# Reading the changes in a minibinder against a bacterial acyl-CoA synthetase/acetyltransferase

The target was an acyl-CoA synthetase/acetyltransferase from Enterobacterales, possibly one domain of it.

Target sequence: MSQRGLEALLRPKSIAVIGASDKVGRAGTTMMKNLLSGGFNGPVFPVNPTRNSVSGVFTYPSIDKLPQVPDLAIICTHHRRNLELLEQLGQSGCKAVIVLSAQSEQFQAIKTLCQQYHIRLLGPNSLGLLAPWQGLNASFSPLPVKKRQIGIYLTISSSS

Starting binder: NRDHLQEAMLVVFIFFAEDPNASPDSVEADAVAYAKRQGLDVSDDVIKQMVAVAAKFVHEPPTLENSRKENAAANEFIARVAQ

This is the structural model for those sequences.
Amino acid sequence: MSQRGLEALLRPKSIAVIGASDKVGRAGTTMMKNLLSGGFNGPVFPVNPTRNSVSGVFTYPSIDKLPQVPDLAIICTHHRRNLELLEQLGQSGCKAVIVLSAQSEQFQAIKTLCQQYHIRLLGPNSLGLLAPWQGLNASFSPLPVKKRQIGIYLTISSSS
Amino acid sequence: NRDHLQEAMLVVFIFFAEDPNASPDSVEADAVAYAKRQGLDVSDDVIKQMVAVAAKFVHEPPTLENSRKENAAANEFIARVAQ
């Protein structure tokens, strides 16, 4: 696991949200809300193939259309896209990824891809990461967060 | 130095999340190395205690409720050390 990936996960300067949404109940909606309201001071790149904007931010249709390689990418899409997206992110040079959900059958393939591309992975089956002293609420939690609270969030599996 | 304590604790959580079967000694060594590289003002002894806090939860099912318990224990530990 690369040292740069750990720094990108904990101190990202830019974040892509893959599967960003404005639809109530979607993980991408909660993530966008938390990132923007949590005081993150870097650019946030919503990725959505069909929407022109999410939460008032211009979207990008795909990873290859991003204006720069993000330090941190957050995968909020259906788990069937995990391996495809990790391959694309790895080829782009992204060093840190949060994966919301995966089926257990994917776990080894995800680990292998992250090792191959030196991606620092939080997940699969993570509700994200909370580092509010850096203005970073990269969590899927809908609850308010106190400035000095820290956390990571794990879950058994979204597919079960 | 509360920010440094928070970051070191989060790093310990990440290392156990990546490998729940990691030995406490190996997680401690990796966290100490990270803290030195980043210039975190956190002693090796405090990092050892952080590892002990996190290790209590590594055998628990990875549920949202257990994550909240782990986070609360970590925040309580940090508050005590930061006094």
């Amino acid at each position: 696991m690369s040292q740069r990936g750990l720094e990108a996960l904990l101190r990202p300067k830019s974040i892509a949200v893959i599967g960003a949404s404005d639809k109530v109940g979607r993980a991408g909606t909660t993530m966008m809300k938390n990132l923007l309201s949590g005081g993150f001071n870097g650019p946030v790149f919503p990725v959505n193939p069909t929407r022109n904007s999410v939460s008032g931010v211009f979207t990008y249709p795909s990873i290859d259309k991003l204006p720069q390689v993000p330090d941190l990418a957050i995968i909020c899409t259906h788990h069937r896209r995990n391996l495809e997206l990790l391959e694309q992110l790895g080829q782009s040079g992204c060093k840190a990824v949060i994966v919301l959900s995966a089926q257990s059958e994917q776990f080894q393939a995800i680990k292998t891809l992250c090792q191959q591309y030196h991606i620092r992975l939080l997940g699969p089956n993570s509700l994200g990461l909370l580092a509010p002293w850096q203005g970073l609420n990269a969590s899927f939690s809908p609850l308010p967060v106190k400035k000095r609270q820290i956390g990571i969030y794990l879950t058994i599996s979204s597919s079960s | 130095n509360r920010d440094h304590l928070q970051e070191a604790m989060l790093v310990v959580f990440i290392f156990f999340a990546e490998d729940p079967n990691a030995s406490p000694d190996s997680v401690e060594a990796d966290a100490v190395a990270y803290a030195k590289r980043q210039g975190l003002d956190v002693s090796d002894d405090v990092i050892k205690q952080m590892v002990a806090v996190a290790a209590k939860f590594v055998h628990e099912p990875p549920t949202l409720e257990n994550s909240r318990k782990e986070n609360a224990a970590a925040n309580e530990f940090i508050a005590r050390v930061a006094q």

Every structure and binding effect described here was computed, not measured.

## Mutant 1: Y34L

Modelling Y34L suggested poorer binding than the baseline, the best design so far. Tyr34, in the binder's second helix, had packed against target Leu6 and Leu10, whereas leucine reached only Leu6. The shorter side chain probably covered less of this hydrophobic helix face. The starting design remained the baseline.

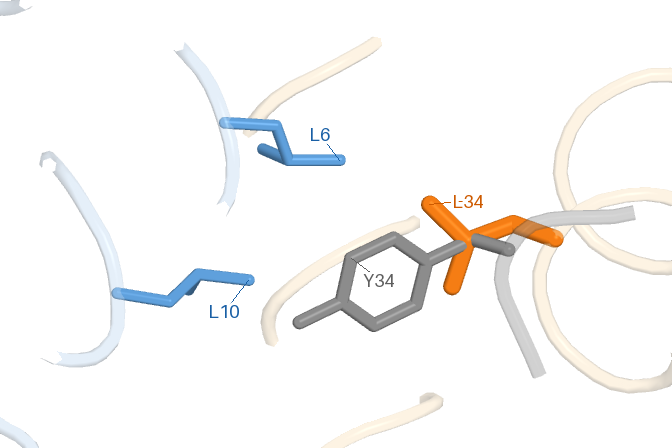
Y34L beside target Leu6 and Leu10, with the old side chain gray, the new one orange and target residues blue. Throughout, dashed lines are the polar contacts of just the one model drawn; a bond that most other predictions lack is treated as absent in the text.

## Mutant 2: L10M and N71A

Relative to the baseline, L10M with N71A seemed to disfavor complex formation, and neither was kept. In the binder's first helix, Met10 retained leucine's contacts with target Leu10, Leu129 and Trp133 and added Ala131. In the fourth helix, Ala71 gave up asparagine's packing on target Gly151 and its hydrogen bond to the Ile152 backbone. That lost bond was a plausible cause, though the pairing left it unproven.

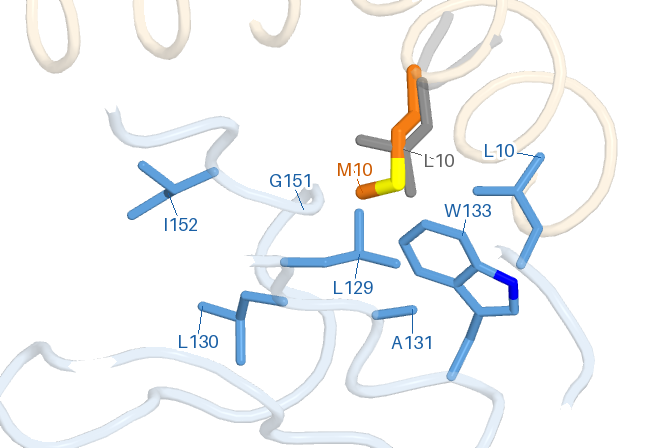
L10M among target Leu10, Leu129, Ala131 and Trp133.

## Mutant 3: Q6I and N75Y

The call for Q6I with N75Y was that predicted binding went down. Binder Gln6 and Asn75 had hydrogen-bonded to the backbone of target Arg148 and Ile150, respectively. Ile6 still packed on target Trp133 and Ile150 but could form no such bond, and Tyr75 only grazed Ile150. The binder shifted, perhaps because two polar anchors had gone. The baseline stood.

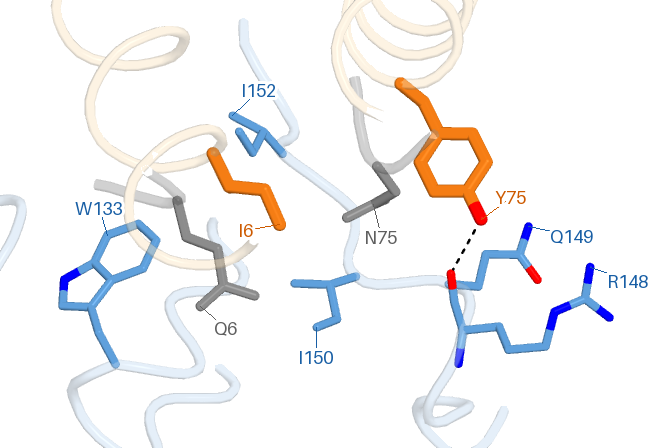
Q6I and N75Y near target Trp133, Arg148, Gln149 and Ile150.

## Mutant 4: R2Y

Applied to the baseline, R2Y was roughly binding-neutral in the model and was not adopted. Binder Arg2 had packed against target Arg148 despite their shared positive charge. Tyrosine preserved the packing without the repulsion, while binder Gln38 lost a hydrogen bond to target Arg11. Either the repulsion mattered little or the effects cancelled.

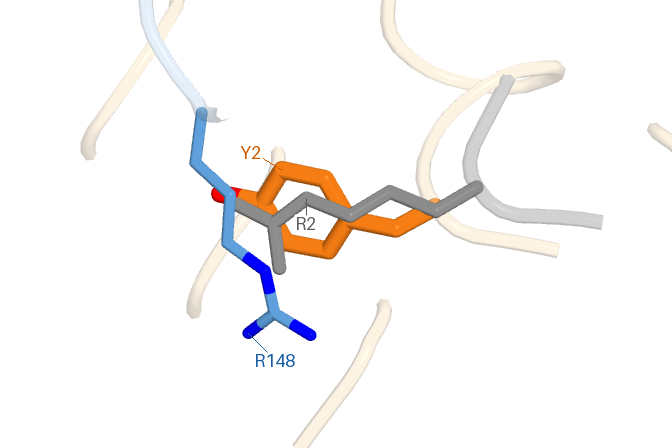
R2Y next to target Arg148.

## Mutant 5: A17I and L64A

Carrying A17I and L64A, the binder formed a weaker predicted interaction than the baseline did. Ile17 turned alanine's glancing contact with target Leu154 into real packing, but Ala64 lost leucine's light touch on target Leu127 and Tyr153. Crowding at one site or lost coverage at the other could have been responsible. Both changes were dropped.

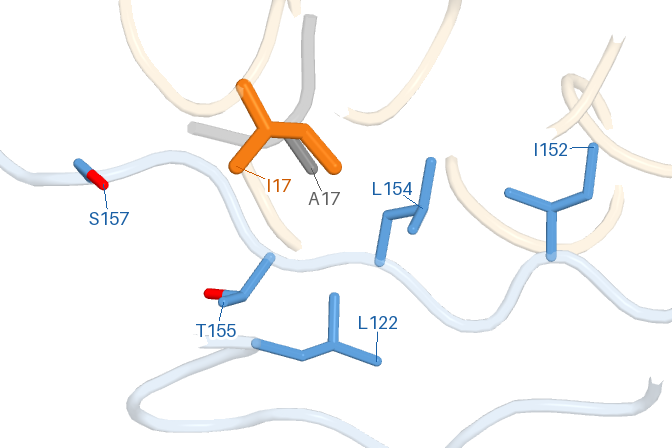
A17I beside target Ile152 and Leu154.

## Mutant 6: E7S

Modelling E7S suggested poorer binding, so the baseline was retained. Glu7, in the binder's first helix, had formed a salt bridge with target Arg11 and lain against Trp133. Serine, short and uncharged, scarcely reached either, which probably explained the decline.

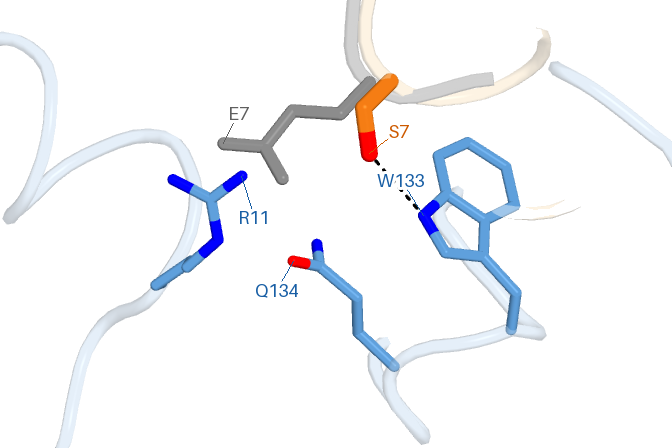
E7S near target Arg11 and Trp133.

## Mutant 7: L10D

Relative to the baseline, L10D seemed to strongly disfavor complex formation and was discarded. Aspartate lost the binder leucine's contacts with target Leu10, Leu129 and Trp133, packing only on Ile152. Burying a carboxylate among nonpolar side chains strips away its water without supplying a partner, a likely source of the penalty.

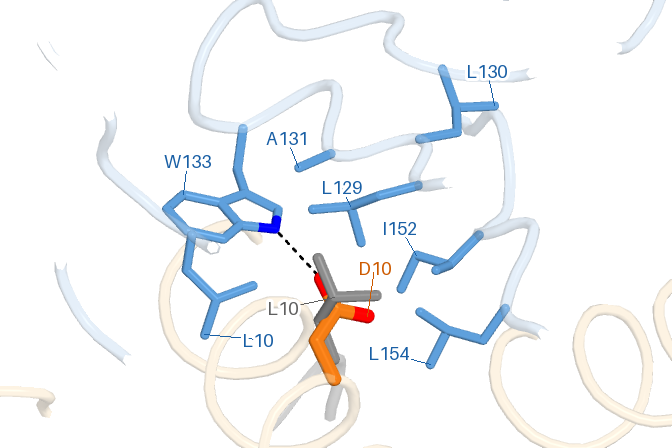
L10D among target Leu10, Leu129, Trp133 and Ile152.

## Mutant 8: L10F

The call for L10F was that predicted binding fell sharply, leaving the baseline in place. Phenylalanine kept all of the binder leucine's partners and added target Ala131 and Ile152, so lost contacts at this position were not the explanation. A broad, rigid ring may have fitted the pocket badly. Touching more residues need not mean fitting better.

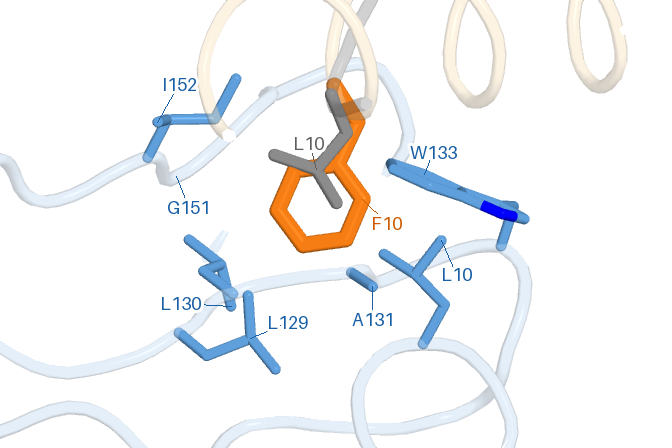
L10F among target Leu10, Leu129, Ala131, Trp133 and Ile152.

## Mutant 9: R2Q and N71L

Applied to the baseline, R2Q with N71L disfavored predicted binding and was set aside. Binder Gln2 replaced the repulsion from target Arg148 with a hydrogen bond. Leu71 packed along target Ile150, Gly151 and Ile152 but lacked asparagine's bond to the Ile152 backbone. As with N71A, this hinted that the target's strand needed a polar partner, although neither change was tested alone.

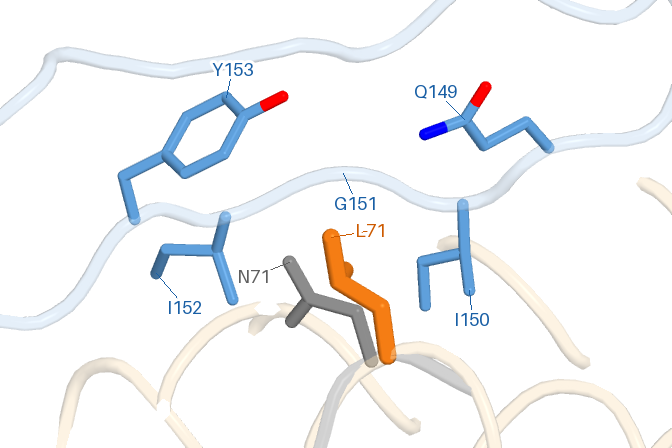
N71L against target Ile150, Gly151 and Ile152.

## Mutant 10: D3Y and E7W

Carrying D3Y and E7W, the binder formed a far weaker predicted interaction, and the baseline stayed. Binder Asp3 and Glu7 had both rested on target Trp133, with Glu7 also pairing with Arg11. Two bulky aromatics removed those negative charges, but the mutant could not be placed reliably, so its new contacts were unknown.

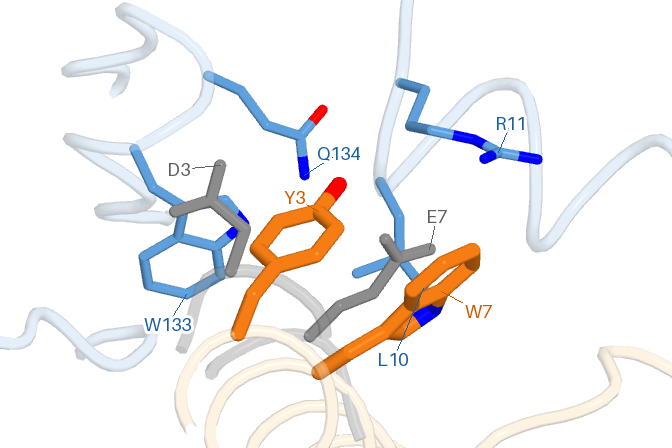
D3Y and E7W near target Arg11 and Trp133.

## Mutant 11: E7Q

Modelling E7Q suggested much poorer binding, and it was not kept. Glutamine is nearly glutamate's shape but neutral, which pointed to the charge pairing with target Arg11 as the important feature. Again no dependable binding arrangement emerged, and the contacts could not explain why glutamine fared worse than serine.

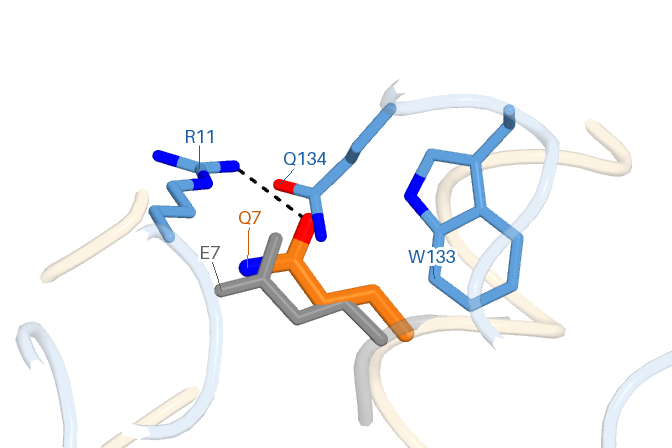
E7Q near target Arg11 and Trp133.

## Mutant 12: Q6E and A33K

Relative to the baseline, Q6E with A33K seemed to favor complex formation, and this mutant became the new baseline. Binder Glu6 exchanged glutamine's backbone hydrogen bond for a salt bridge with target Arg148, kept the packing on Trp133 and Ile150, and added Pro132. Binder Asp3 also paired with Arg148. Lys33 merely brushed target Gln3, where alanine had made no steady contact. The new charge pairs were the likelier cause, though Q6E was not isolated.

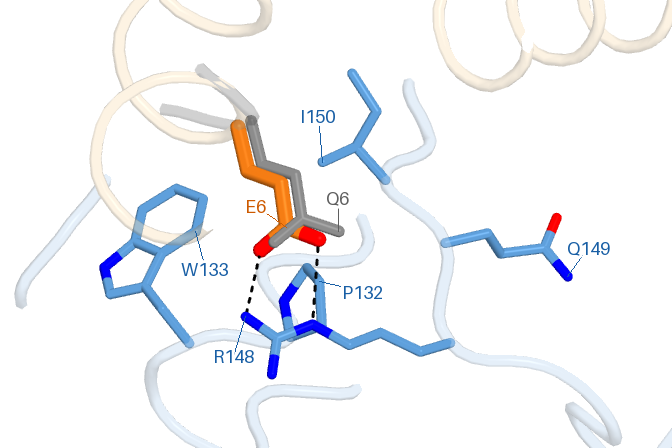
Q6E beside target Pro132, Trp133, Arg148 and Ile150.

## Mutant 13: E6N and R37K

The call for E6N with R37K was that predicted binding went down, so both were dropped. The shorter, neutral Asn6 lost the salt bridge to target Arg148 and the contact with Pro132. Binder Arg37 had packed on target Gln3, close to the like-charged Arg4, whereas lysine made no lasting contact. Either loss could have contributed.

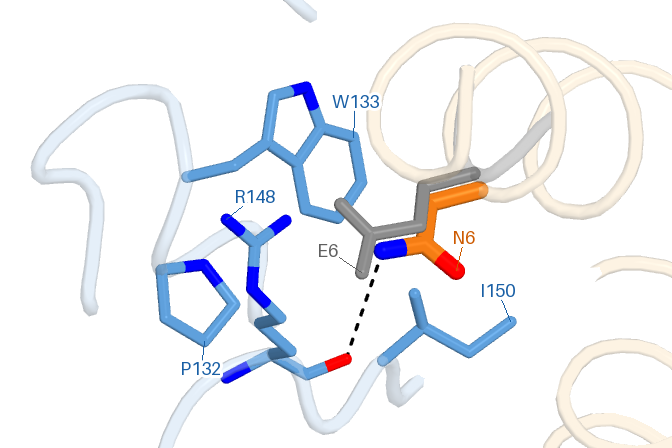
E6N near target Pro132, Trp133, Arg148 and Ile150.

## Mutant 14: L10M and V46T

Applied to the baseline, L10M with V46T favored predicted binding, and both were carried forward. Binder Leu10 had by now packed on target Leu10, Ala131, Trp133 and Ile150. Methionine kept Leu10 and Trp133 and traded the others for Gly151 and Ile152, its flexible chain perhaps adapting where phenylalanine could not. Position 46, in the third helix, made no steady target contact before or after, though an indirect effect remained possible. The result also cast further suspicion on N71A in mutant 2.

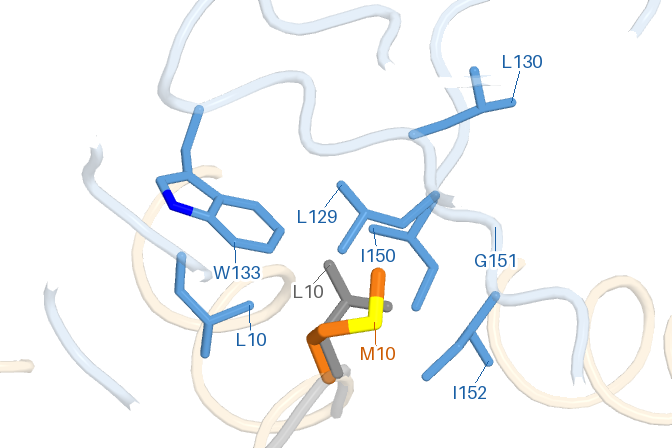
L10M among target Leu10, Trp133, Gly151 and Ile152.

## Mutant 15: V11A

Carrying V11A, the binder formed a stronger predicted interaction and became the baseline. Binder Val11 had packed on target Leu6, while alanine only skimmed Leu6 and Leu10. Elsewhere, binder Met10, Ile14 and Lys33 gained packing on target Ile150, Leu9 and Gln3, respectively, although Glu18 lost its packing on target Arg120. The smaller, helix-favoring residue may have let its neighbors settle closer.

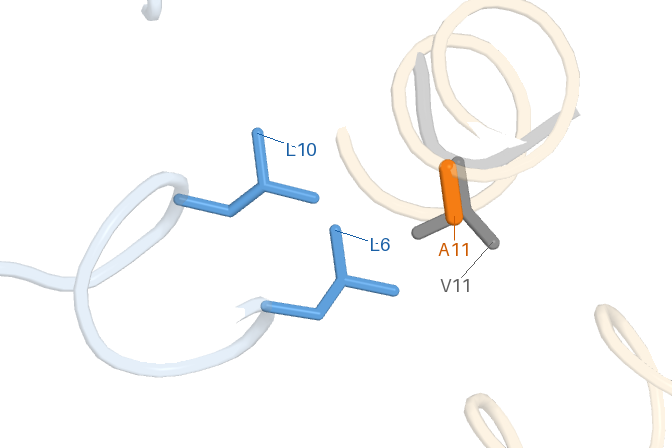
V11A beside target Leu6 and Leu10.

## Mutant 16: F15W and N75M

Modelling F15W with N75M suggested far poorer binding, and the baseline held. Binder Trp15 kept phenylalanine's contact with target Leu6 and added Met1. Met75 lost asparagine's packing on target Gln149 and its bond to the Ile150 backbone, and binder Pro62 lost its backbone bond to target Ile156. The missing hydrogen bonds were plausible causes, but tryptophan's bulk could not be excluded.

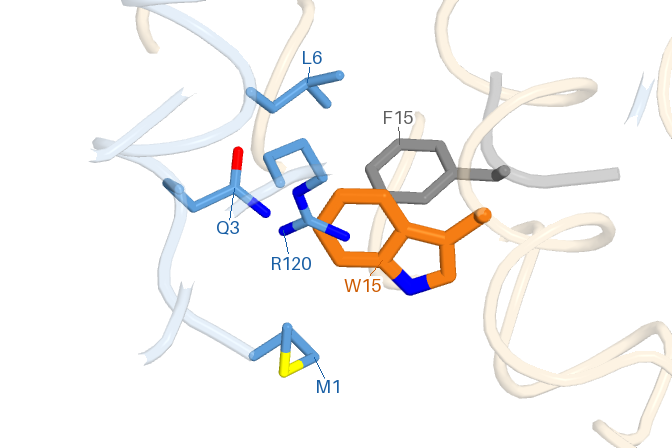
F15W near target Met1 and Leu6.

## Mutant 17: E6K and F13M

Relative to the baseline, E6K with F13M seemed to disfavor complex formation, and neither was adopted. Binder Lys6 hydrogen-bonded to the backbone of target Arg148 but lost the salt bridge and the Pro132 contact. Met13 packed on target Ile152, as phenylalanine had. The charge reversal was the more obvious suspect, though the two effects were not separated.

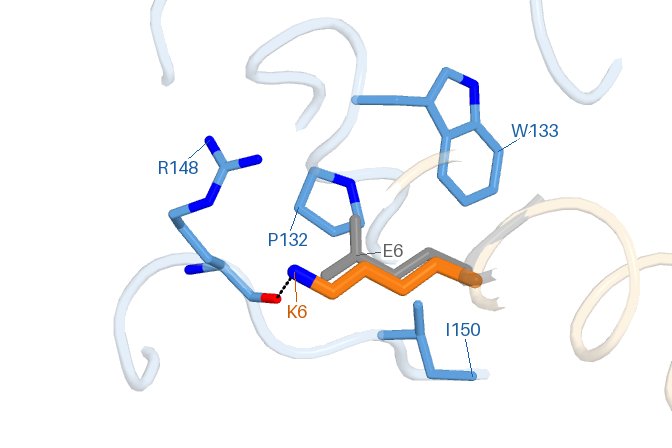
E6K near target Pro132, Trp133, Arg148 and Ile150.

## What the target wanted

The best design was mutant 15, carrying Q6E, L10M, V11A, A33K and V46T. Its predicted binding was far better than that of the starting design, and its interface was modelled with confidence.

Final binder: NRDHLEEAMMAVFIFFAEDPNASPDSVEADAVKYAKRQGLDVSDDTIKQMVAVAAKFVHEPPTLENSRKENAAANEFIARVAQ

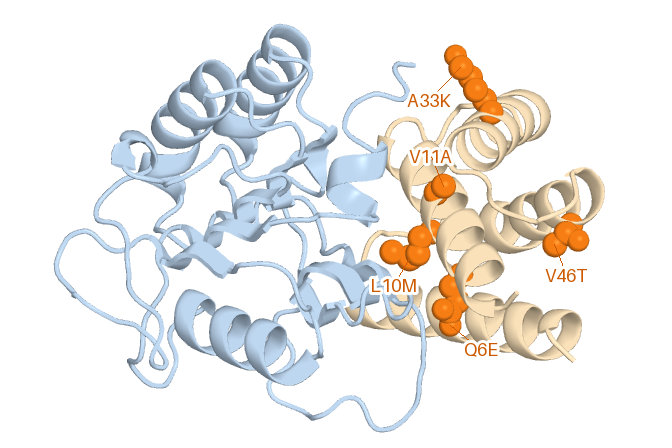
The final complex, with the target pale blue, the binder pale orange and side chains that differ from the start as orange spheres.

The predictions favored a hydrophobic center bordered by acidic residues. Binder position 10 suited a flexible, nonpolar side chain, methionine or leucine, in the pocket around target Leu10, Leu129 and Trp133. Tyr34 covered target Leu6 and Leu10 better than leucine did, while position 11 did better small. At the rim, Glu7 paired with target Arg11, and Glu6 and Asp3 with target Arg148, with the clearest evidence for Glu7.

Along the target's strand and adjoining loops, binder Asn75, Asn71, Ser67 and Pro62 hydrogen-bonded to the backbone of Ile150, Ile152, Leu154 and Ile156, respectively. Every mutant lacking either asparagine fared worse, though each carried a second change.

The predictions argued against a carboxylate or aromatic ring at binder position 10, against removing the negative charge at 7 and probably at 6, and against trading backbone hydrogen bonds for hydrophobic bulk.